The starting design was an antibody Fv modelled against a DUF86 domain-containing protein from Corynebacterium, with its heavy chain (HC) lying across a helical surface and a neighbouring loop and its light chain (LC) adding a smaller patch.

Target sequence: MTPKEFQYGTVQKRLESLRRLLGELEKYQHVEADHLRANLSEMYAVFFMIQQIIDLSTDINQHIATTTLDIVDSNSRRGFETLIRAGILPKELEQDFSKSAALRNIITHQYVEVDLDIIAESIPRVLQLYGQYVNSVAGWLAGK

Starting design: VH: QVQLQESGPGLVKPSETLSLTCTVSGFSIDFASWHWVRQAPGKGLEWLGVIMLFGKVHYNTPFTSRLTISVDTSKNQFSLKLSSVTAADTAVYYCARAYERNLDHWGQGTLVTVSS VL: EIVLTQSPDFQSVTPKEKVTITCRASQSVRSYLHWYQQKPDQSPKLLIKHASTLESGIPSRFSGSGSGTDFTLTINSLEAEDAATYYCQQGNSYPWTFGQGTKLEIK

A model of the two together, with the target as the first chain:
Amino acid sequence: MTPKEFQYGTVQKRLESLRRLLGELEKYQHVEADHLRANLSEMYAVFFMIQQIIDLSTDINQHIATTTLDIVDSNSRRGFETLIRAGILPKELEQDFSKSAALRNIITHQYVEVDLDIIAESIPRVLQLYGQYVNSVAGWLAGK
Amino acid sequence: QVQLQESGPGLVKPSETLSLTCTVSGFSIDFASWHWVRQAPGKGLEWLGVIMLFGKVHYNTPFTSRLTISVDTSKNQFSLKLSSVTAADTAVYYCARAYERNLDHWGQGTLVTVSS
Amino acid sequence: EIVLTQSPDFQSVTPKEKVTITCRASQSVRSYLHWYQQKPDQSPKLLIKHASTLESGIPSRFSGSGSGTDFTLTINSLEAEDAATYYCQQGNSYPWTFGQGTKLEIK
Repeated sequence: MTPKEFQYGTVQKRLESLRRLLGELEKYQHVEADHLRANLSEMYAVFFMIQQIIDLSTDINQHIATTTLDIVDSNSRRGFETLIRAGILPKELEQDFSKSAALRNIITHQYVEVDLDIIAESIPRVLQLYGQYVNSVAGWLAGK
Repeated sequence: QVQLQESGPGLVKPSETLSLTCTVSGFSIDFASWHWVRQAPGKGLEWLGVIMLFGKVHYNTPFTSRLTISVDTSKNQFSLKLSSVTAADTAVYYCARAYERNLDHWGQGTLVTVSS
Repeated sequence: EIVLTQSPDFQSVTPKEKVTITCRASQSVRSYLHWYQQKPDQSPKLLIKHASTLESGIPSRFSGSGSGTDFTLTINSLEAEDAATYYCQQGNSYPWTFGQGTKLEIK
């Protein structure tokens, strides 16, 4: 069921969840790949946090696109691009959002052992990128 | 099967920019880090640099002011530009894929000669 | 920058003999030391990764050992096709570096 009406409270709760996930992921901003390899529970926690940060953002994008921008849902992968065209997200971040989707796919790829060096090197940029995402969407929401 | 292939001009004039492209097939460029290595005639291997998923780069110290490594995800390619070349930059240039800090797949290499 | 020094630079060897090549790092590279074989006019080929792990498809006569700063590549019972230049490489720290190479020839 896709609401036809904008759900302010739902977006607000998702932004709160994003802030909490970013706070937890920040604890790993300097982590080395060897640490993750040696500490499997922490590795899976990092994977989960990154995946959830991206999935919650995609959910917010889809909701805004369908309810406020009147765009028929044909491609949820382009949700970041849609919000950029609408002026909700900064244009200069477009490539980074696309690369974060690739990072999610690396984490969820079941047939290829993931290179933990890529994961560890990406954490600081995920924190910066999605911190900016939260601020941009929250700012838009406040002026709504 | 993963394959890497270098392409670009084999002859470059001094002071100009050397530009090479590595085309990757059988593997998504987003799933690894991508390296350039060169070898001057009769000499050893010299690591040039790497590009990571979010465009983060590490360059070997002598090249930090002249080297640019970039990715074109839509073409599954990554590229090298080396500006202000001299005869000392004459070498075979290799692109390579890294996994767990080693270079497990290499291109065939392409000779670039810097000459007037 | 981590300097890798190989020894010897060159060795001429009789078939079926044992060959030992060493690689010494100027500071610890833990186990991020890898060995490559390069035949004339060919790309380097990964032989040994993480000091001692044999890459898939590499003959068992090749082996590696060591950790920290001192590493060894061993070829037990050398064969004619093993004539090549061998390089060590560290992946512990950027910039990554290679040893200067060891050329093996067959007598």

Every structure and outcome here was computed, and none was measured. Numbering runs sequentially along each chain; binder residues carry HC or LC, and unprefixed residues are the target's.

HC L53 and HC F54 rested on the helices around K99 and S122, HC M52 and HC K56 met E121, and HC F31 lay against N105 and I106. CDR-H3 followed the acidic stretch from E113 to D117, while CDR-L1 reached D34 and R37. Each mutant was compared with the parent sequence, meaning the best design up to that point.

## Mutant 1: HC F54T and HC K56H

In CDR-H2, HC F54 had touched D96, K99, S100, S122 and R125, and HC K56 had formed a salt bridge with E121. The mutant was predicted to bind far worse. It could not be placed reliably on the target. Threonine probably could not cover the ring's broad footprint, though either swap may have contributed.

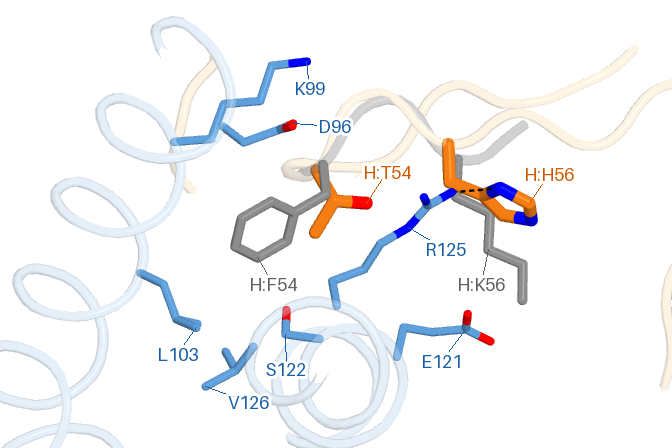
HC F54T and HC K56H near K99, E121 and R125, with old side chains gray, new ones orange and target residues blue. Here and below, any dashes link polar atoms that lie close in one sampled model; only those that persist from model to model count as bonds in the text.

## Mutant 2: HC F31Y and LC Y32R

HC F31 in CDR-H1 had leaned on N105 and I106, while LC Y32 had hydrogen-bonded to D34 and R37. The pair came out ahead in the prediction and became the parent sequence. HC Y31 also reached A102, and LC R32 formed salt bridges with E32 and D34, although LC R30 lost its own to D34. Broader ring contact, better charge matching or both may have helped.

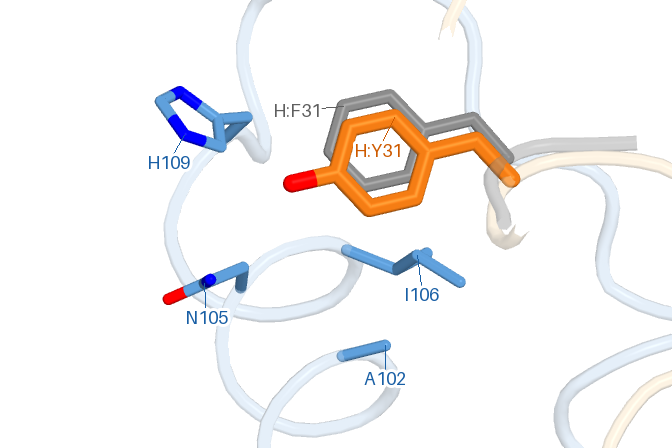
HC F31Y beside A102, N105 and I106.

## Mutant 3: HC Y99F and LC S52T

HC Y99 in CDR-H3 had rested against E113 and D115; LC S52 had no consistent target contact. Predicted binding was essentially unchanged, so the parent sequence stayed. HC F99 added contact with V114 and LC T52 remained uninvolved, suggesting that the tyrosine hydroxyl was dispensable.

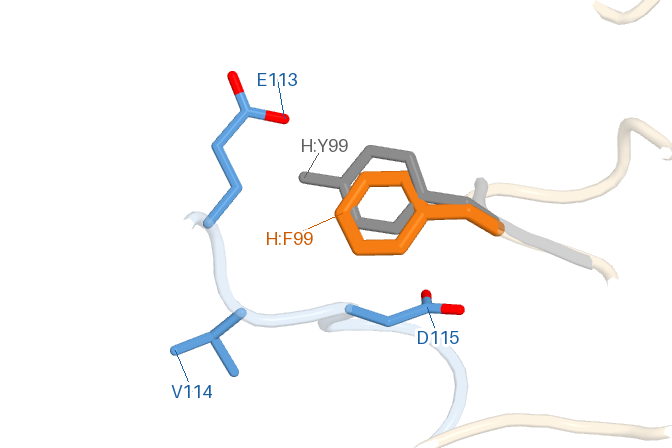
HC Y99F beside E113, V114 and D115.

## Mutant 4: HC K56I and HC Y99F

HC K56 had paired with E121, and HC Y99 had touched E113 and D115. These swaps were predicted to improve binding, and both were kept. HC I56 lay against E121, HC F99 again reached V114, and HC F54 gained a backbone hydrogen bond to R125, while HC Y31 left N105. Since HC Y99F had appeared neutral in mutant 3, isoleucine was the likelier contributor, perhaps by fitting against the glutamate's carbon stem.

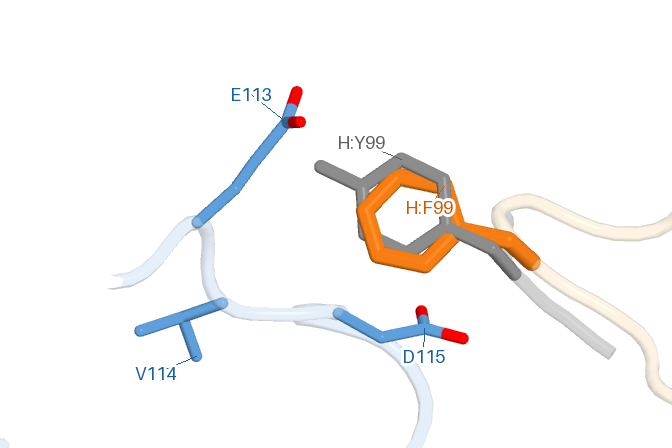
HC Y99F with the target loop from E113 to D115.

## Mutant 5: HC M52N and HC F99W

HC M52 had contacted I118 and E121, and HC F99 had covered E113 through D115. This mutant was a poorer predicted binder. HC N52 hydrogen-bonded to E121 but missed I118, HC I56 lost E121, and tryptophan found no new partners. A polar bond may have been a poor trade for nonpolar contact.

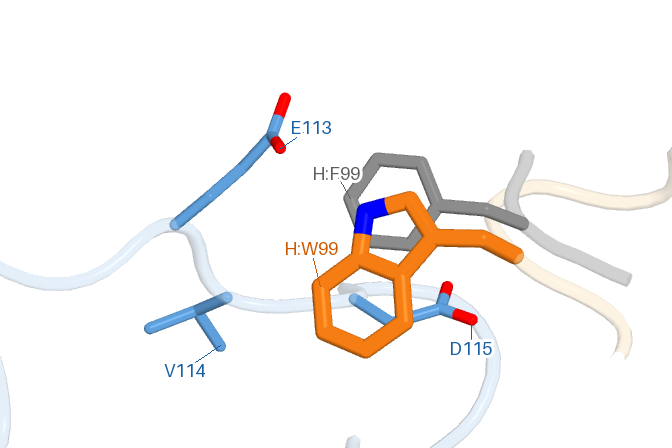
HC F99W next to E113, V114 and D115.

## Mutant 6: HC I56Y and HC F99K

HC I56 had sat against E121, and HC F99 along the acidic loop. The combination was computed to be strongly unfavorable. HC Y56 touched R125 instead, and HC K99 bridged to E113 but left V114 and D115. HC E100 also lost its backbone hydrogen bond to D115, so a close fit along this loop may have mattered more than opposite charge.

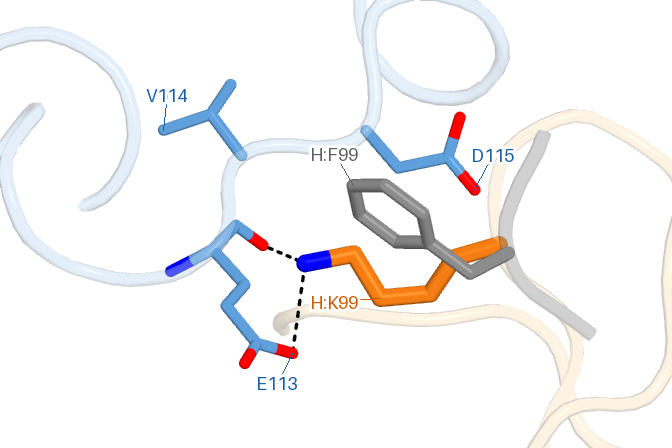
HC F99K alongside E113, V114 and D115.

## Mutant 7: HC Y31L and HC I56R

HC Y31 had touched I106, and HC I56 had touched E121. The mutant came out far behind in the prediction. Leucine retained I106, while arginine only grazed E121 and R125. These modest contact changes did not explain the size of the drop.

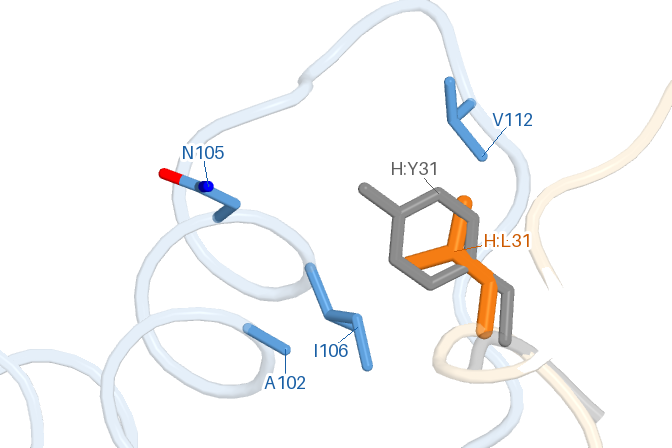
HC Y31L near A102, N105, I106 and V112.

## Mutant 8: HC S33R and HC F54P

HC S33 had just brushed I118, whereas HC F54 had nestled among helical residues including D96, L103, R125 and V126. The swaps were predicted to impair binding severely. HC R33 bridged to D115, D117 and E121, but proline covered less of the helices and HC L53 lost L103 and I118. The new charge pairs apparently could not offset a disturbed CDR-H2.

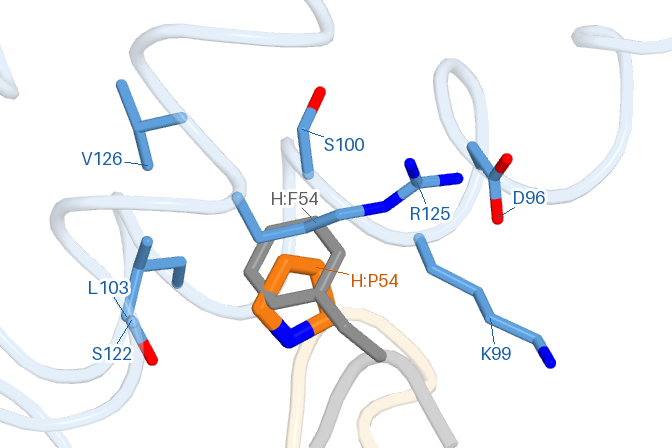
HC F54P among D96, K99, L103, S122 and R125.

## Mutant 9: HC D30T and HC L53Y

HC D30 had bridged to K99 and touched A102, and HC L53 had fitted against K99, L103 and I118. The result was a much poorer predicted binder. Threonine only skimmed I106 and I118, tyrosine lay on A102, and framework residue HC T73 lost its hydrogen bond to K99. The ring may have been too bulky for the leucine's site, and the lost charge pair may also have hurt.

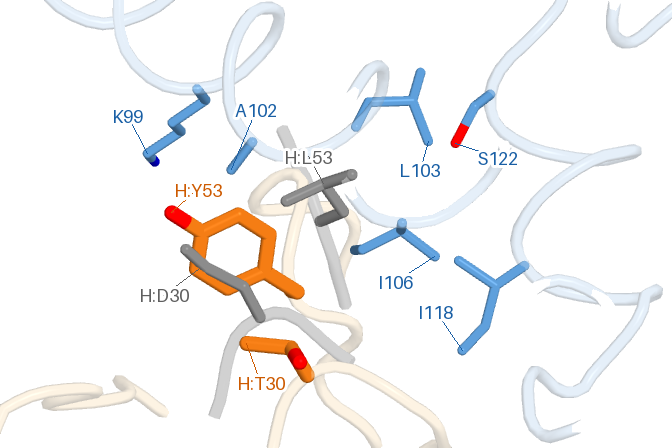
HC L53Y and HC D30T around K99, A102, L103 and I118.

## Mutant 10: HC Y31F and HC R101H

HC Y31 had rested on I106, and HC R101 had formed a salt bridge with D117. The mutant was predicted to bind worse. Phenylalanine kept I106 and histidine hydrogen-bonded to D117; LC R30 regained D34, while LC R32 sat near the similarly charged R37. These mixed changes pointed to no single cause.

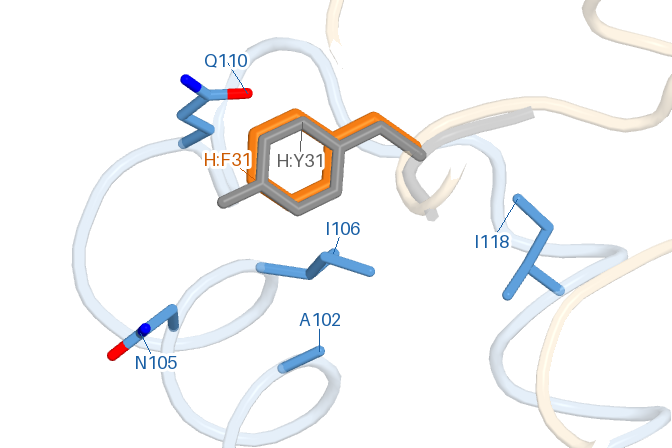
HC Y31F near A102, N105 and I106.

## Mutant 11: HC D30K and HC L53R

HC D30 had paired with K99, and HC L53 had contacted K99, L103 and I118. This pair came out far behind in the prediction. No dependable binding arrangement emerged. Plausibly, the added positive charges repelled K99, and arginine was ill suited to the hydrophobic surface at L103.

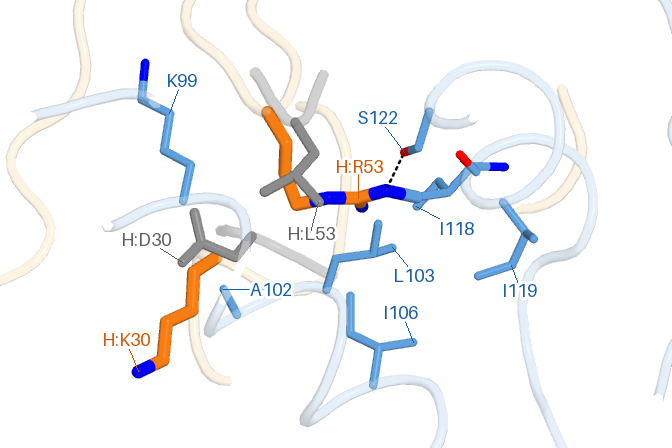
HC L53R and HC D30K with K99, A102, L103 and I118.

## Mutant 12: HC I56R and LC R32Y

HC I56 had leaned on E121, and LC R32 had bridged to E32 and D34. The swaps were computed to be unfavorable. HC R56 formed a salt bridge with E121, and LC Y32 recovered its hydrogen bonds to D34 and R37. Both positions had returned to roughly their starting chemistry, which probably gave back some earlier gains.

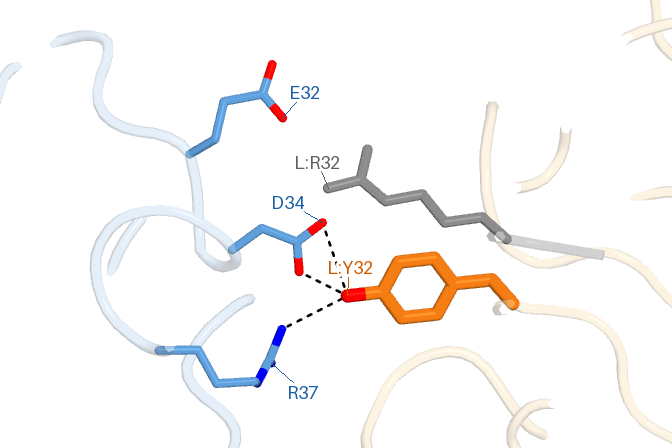
LC R32Y facing E32, D34 and R37.

## Mutant 13: HC R101H and LC W96F

HC R101 had paired with D117, while LC W96 in CDR-L3 had made no lasting target contact. The mutant was predicted to bind better and became the parent sequence. Histidine stayed against D117, LC R32 took over the salt bridge despite nearing R37, and HC H58 gained a hydrogen bond to E121. Because HC R101H had also been in the poorer mutant 10, the gain may have depended on keeping HC Y31 or on an indirect effect of LC F96.

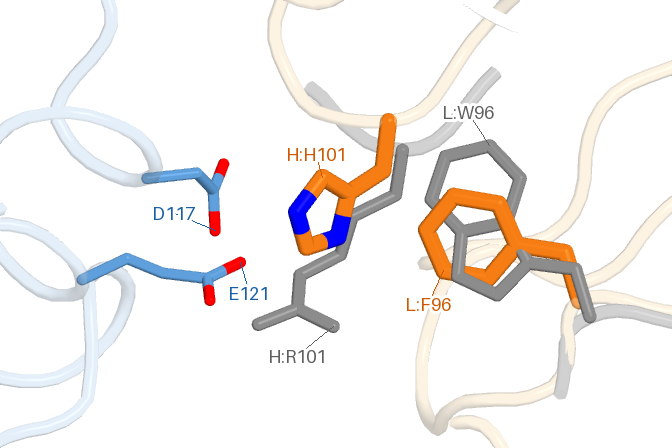
HC R101H and LC W96F with D117 and E121.

## Mutant 14: HC I56G and HC H58L

HC I56 had pressed against E121, and HC H58 had hydrogen-bonded to it. The swaps were predicted to impair binding. Neither replacement held a target contact, and HC M52, HC L53 and HC F54 all lost partners, although HC H101 reached E121. CDR-H2 may have loosened as a whole.

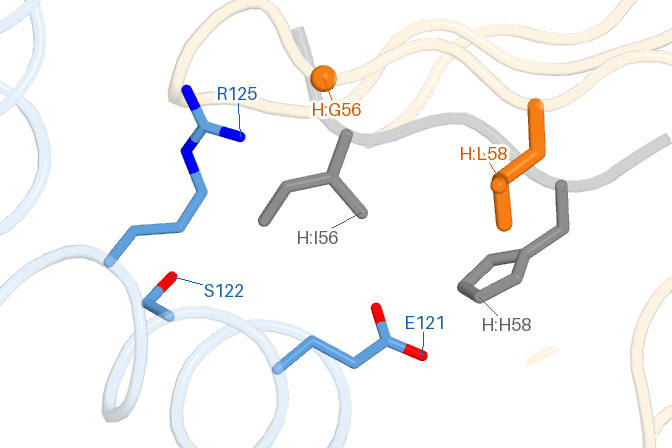
HC I56G and HC H58L near E121, S122 and R125.

## Mutant 15: HC Y31Q and HC E100K

In this parent sequence, HC Y31 had touched A102, I106 and Y111 and hydrogen-bonded to N105. HC E100 had bridged to R37 and made a backbone hydrogen bond to D115. The mutant came out behind in the prediction. Glutamine kept only I106, and lysine lost both bonds while putting positive charge beside R37, so either swap could have been responsible.

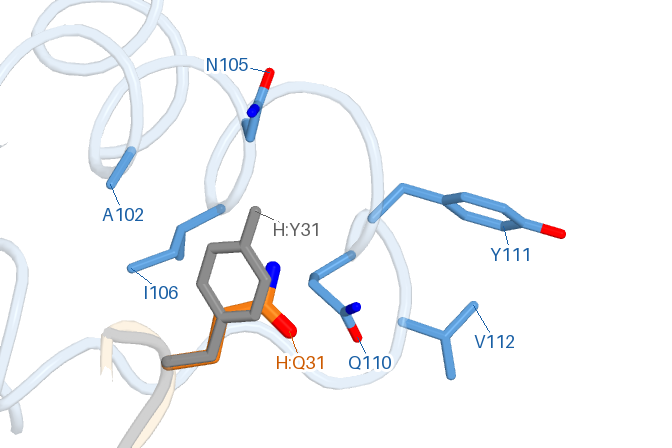
HC Y31Q among A102, N105, I106 and Y111.

## Mutant 16: HC A98N and LC Y94K

HC A98 had grazed D115, and LC Y94 had both lain against E121 and hydrogen-bonded to it. This was a poorer predicted binder. Asparagine remained marginal and lysine bridged to E121, but HC E100 lost its bonds to R37 and D115. A shift in CDR-H3 may have outweighed the new charge pair.

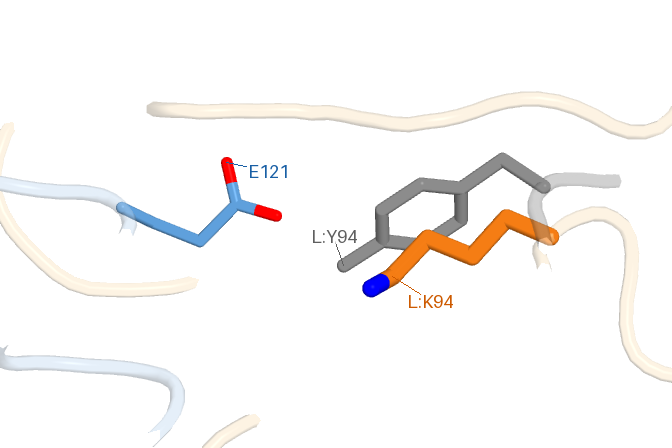
LC Y94K beside E121.

## The final design

Mutant 13 was the best overall and was predicted to bind far better than the start, with a confidently modelled interface. It carried HC F31Y, HC K56I, HC Y99F, HC R101H, LC Y32R and LC W96F.

Final sequence: VH: QVQLQESGPGLVKPSETLSLTCTVSGFSIDYASWHWVRQAPGKGLEWLGVIMLFGIVHYNTPFTSRLTISVDTSKNQFSLKLSSVTAADTAVYYCARAFEHNLDHWGQGTLVTVSS VL: EIVLTQSPDFQSVTPKEKVTITCRASQSVRSRLHWYQQKPDQSPKLLIKHASTLESGIPSRFSGSGSGTDFTLTINSLEAEDAATYYCQQGNSYPFTFGQGTKLEIK

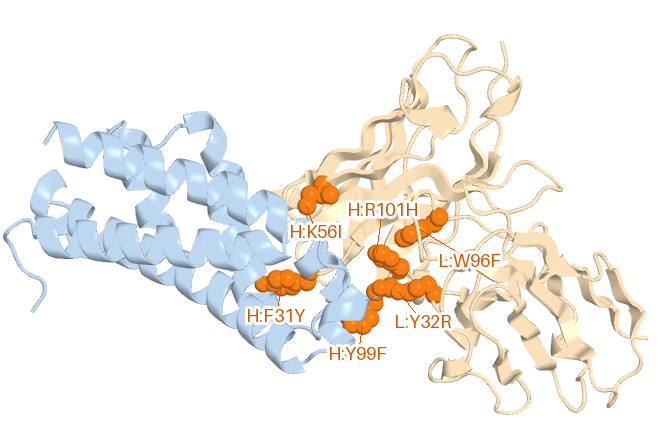
The final complex, with the target pale blue, the binder pale orange and side chains that differ from the start as orange spheres.

Since swaps came in pairs, preferences at single positions remained inferences. On the helices, the predictions favored hydrophobic HC L53 and HC F54 around L103, acidic HC D30 opposite K99, and a tyrosine at HC 31 beside N105 and I106. Around E121, they favored nonpolar contact from HC M52 and HC I56, with hydrogen bonds from HC H58 and LC Y94. The acidic loop suited an aromatic ring at HC 99, while the favored charges nearby were HC E100 facing R37 and the CDR-L1 arginines facing E32, D34 and D117.

The predictions went against mutants that shrank HC F54, put bulky or charged residues at HC 53, removed the ring at HC 31, or turned HC D30 or HC E100 positive. Although the site was rich in acids, new salt bridges did not pay when existing close contacts or backbone hydrogen bonds were lost along the way.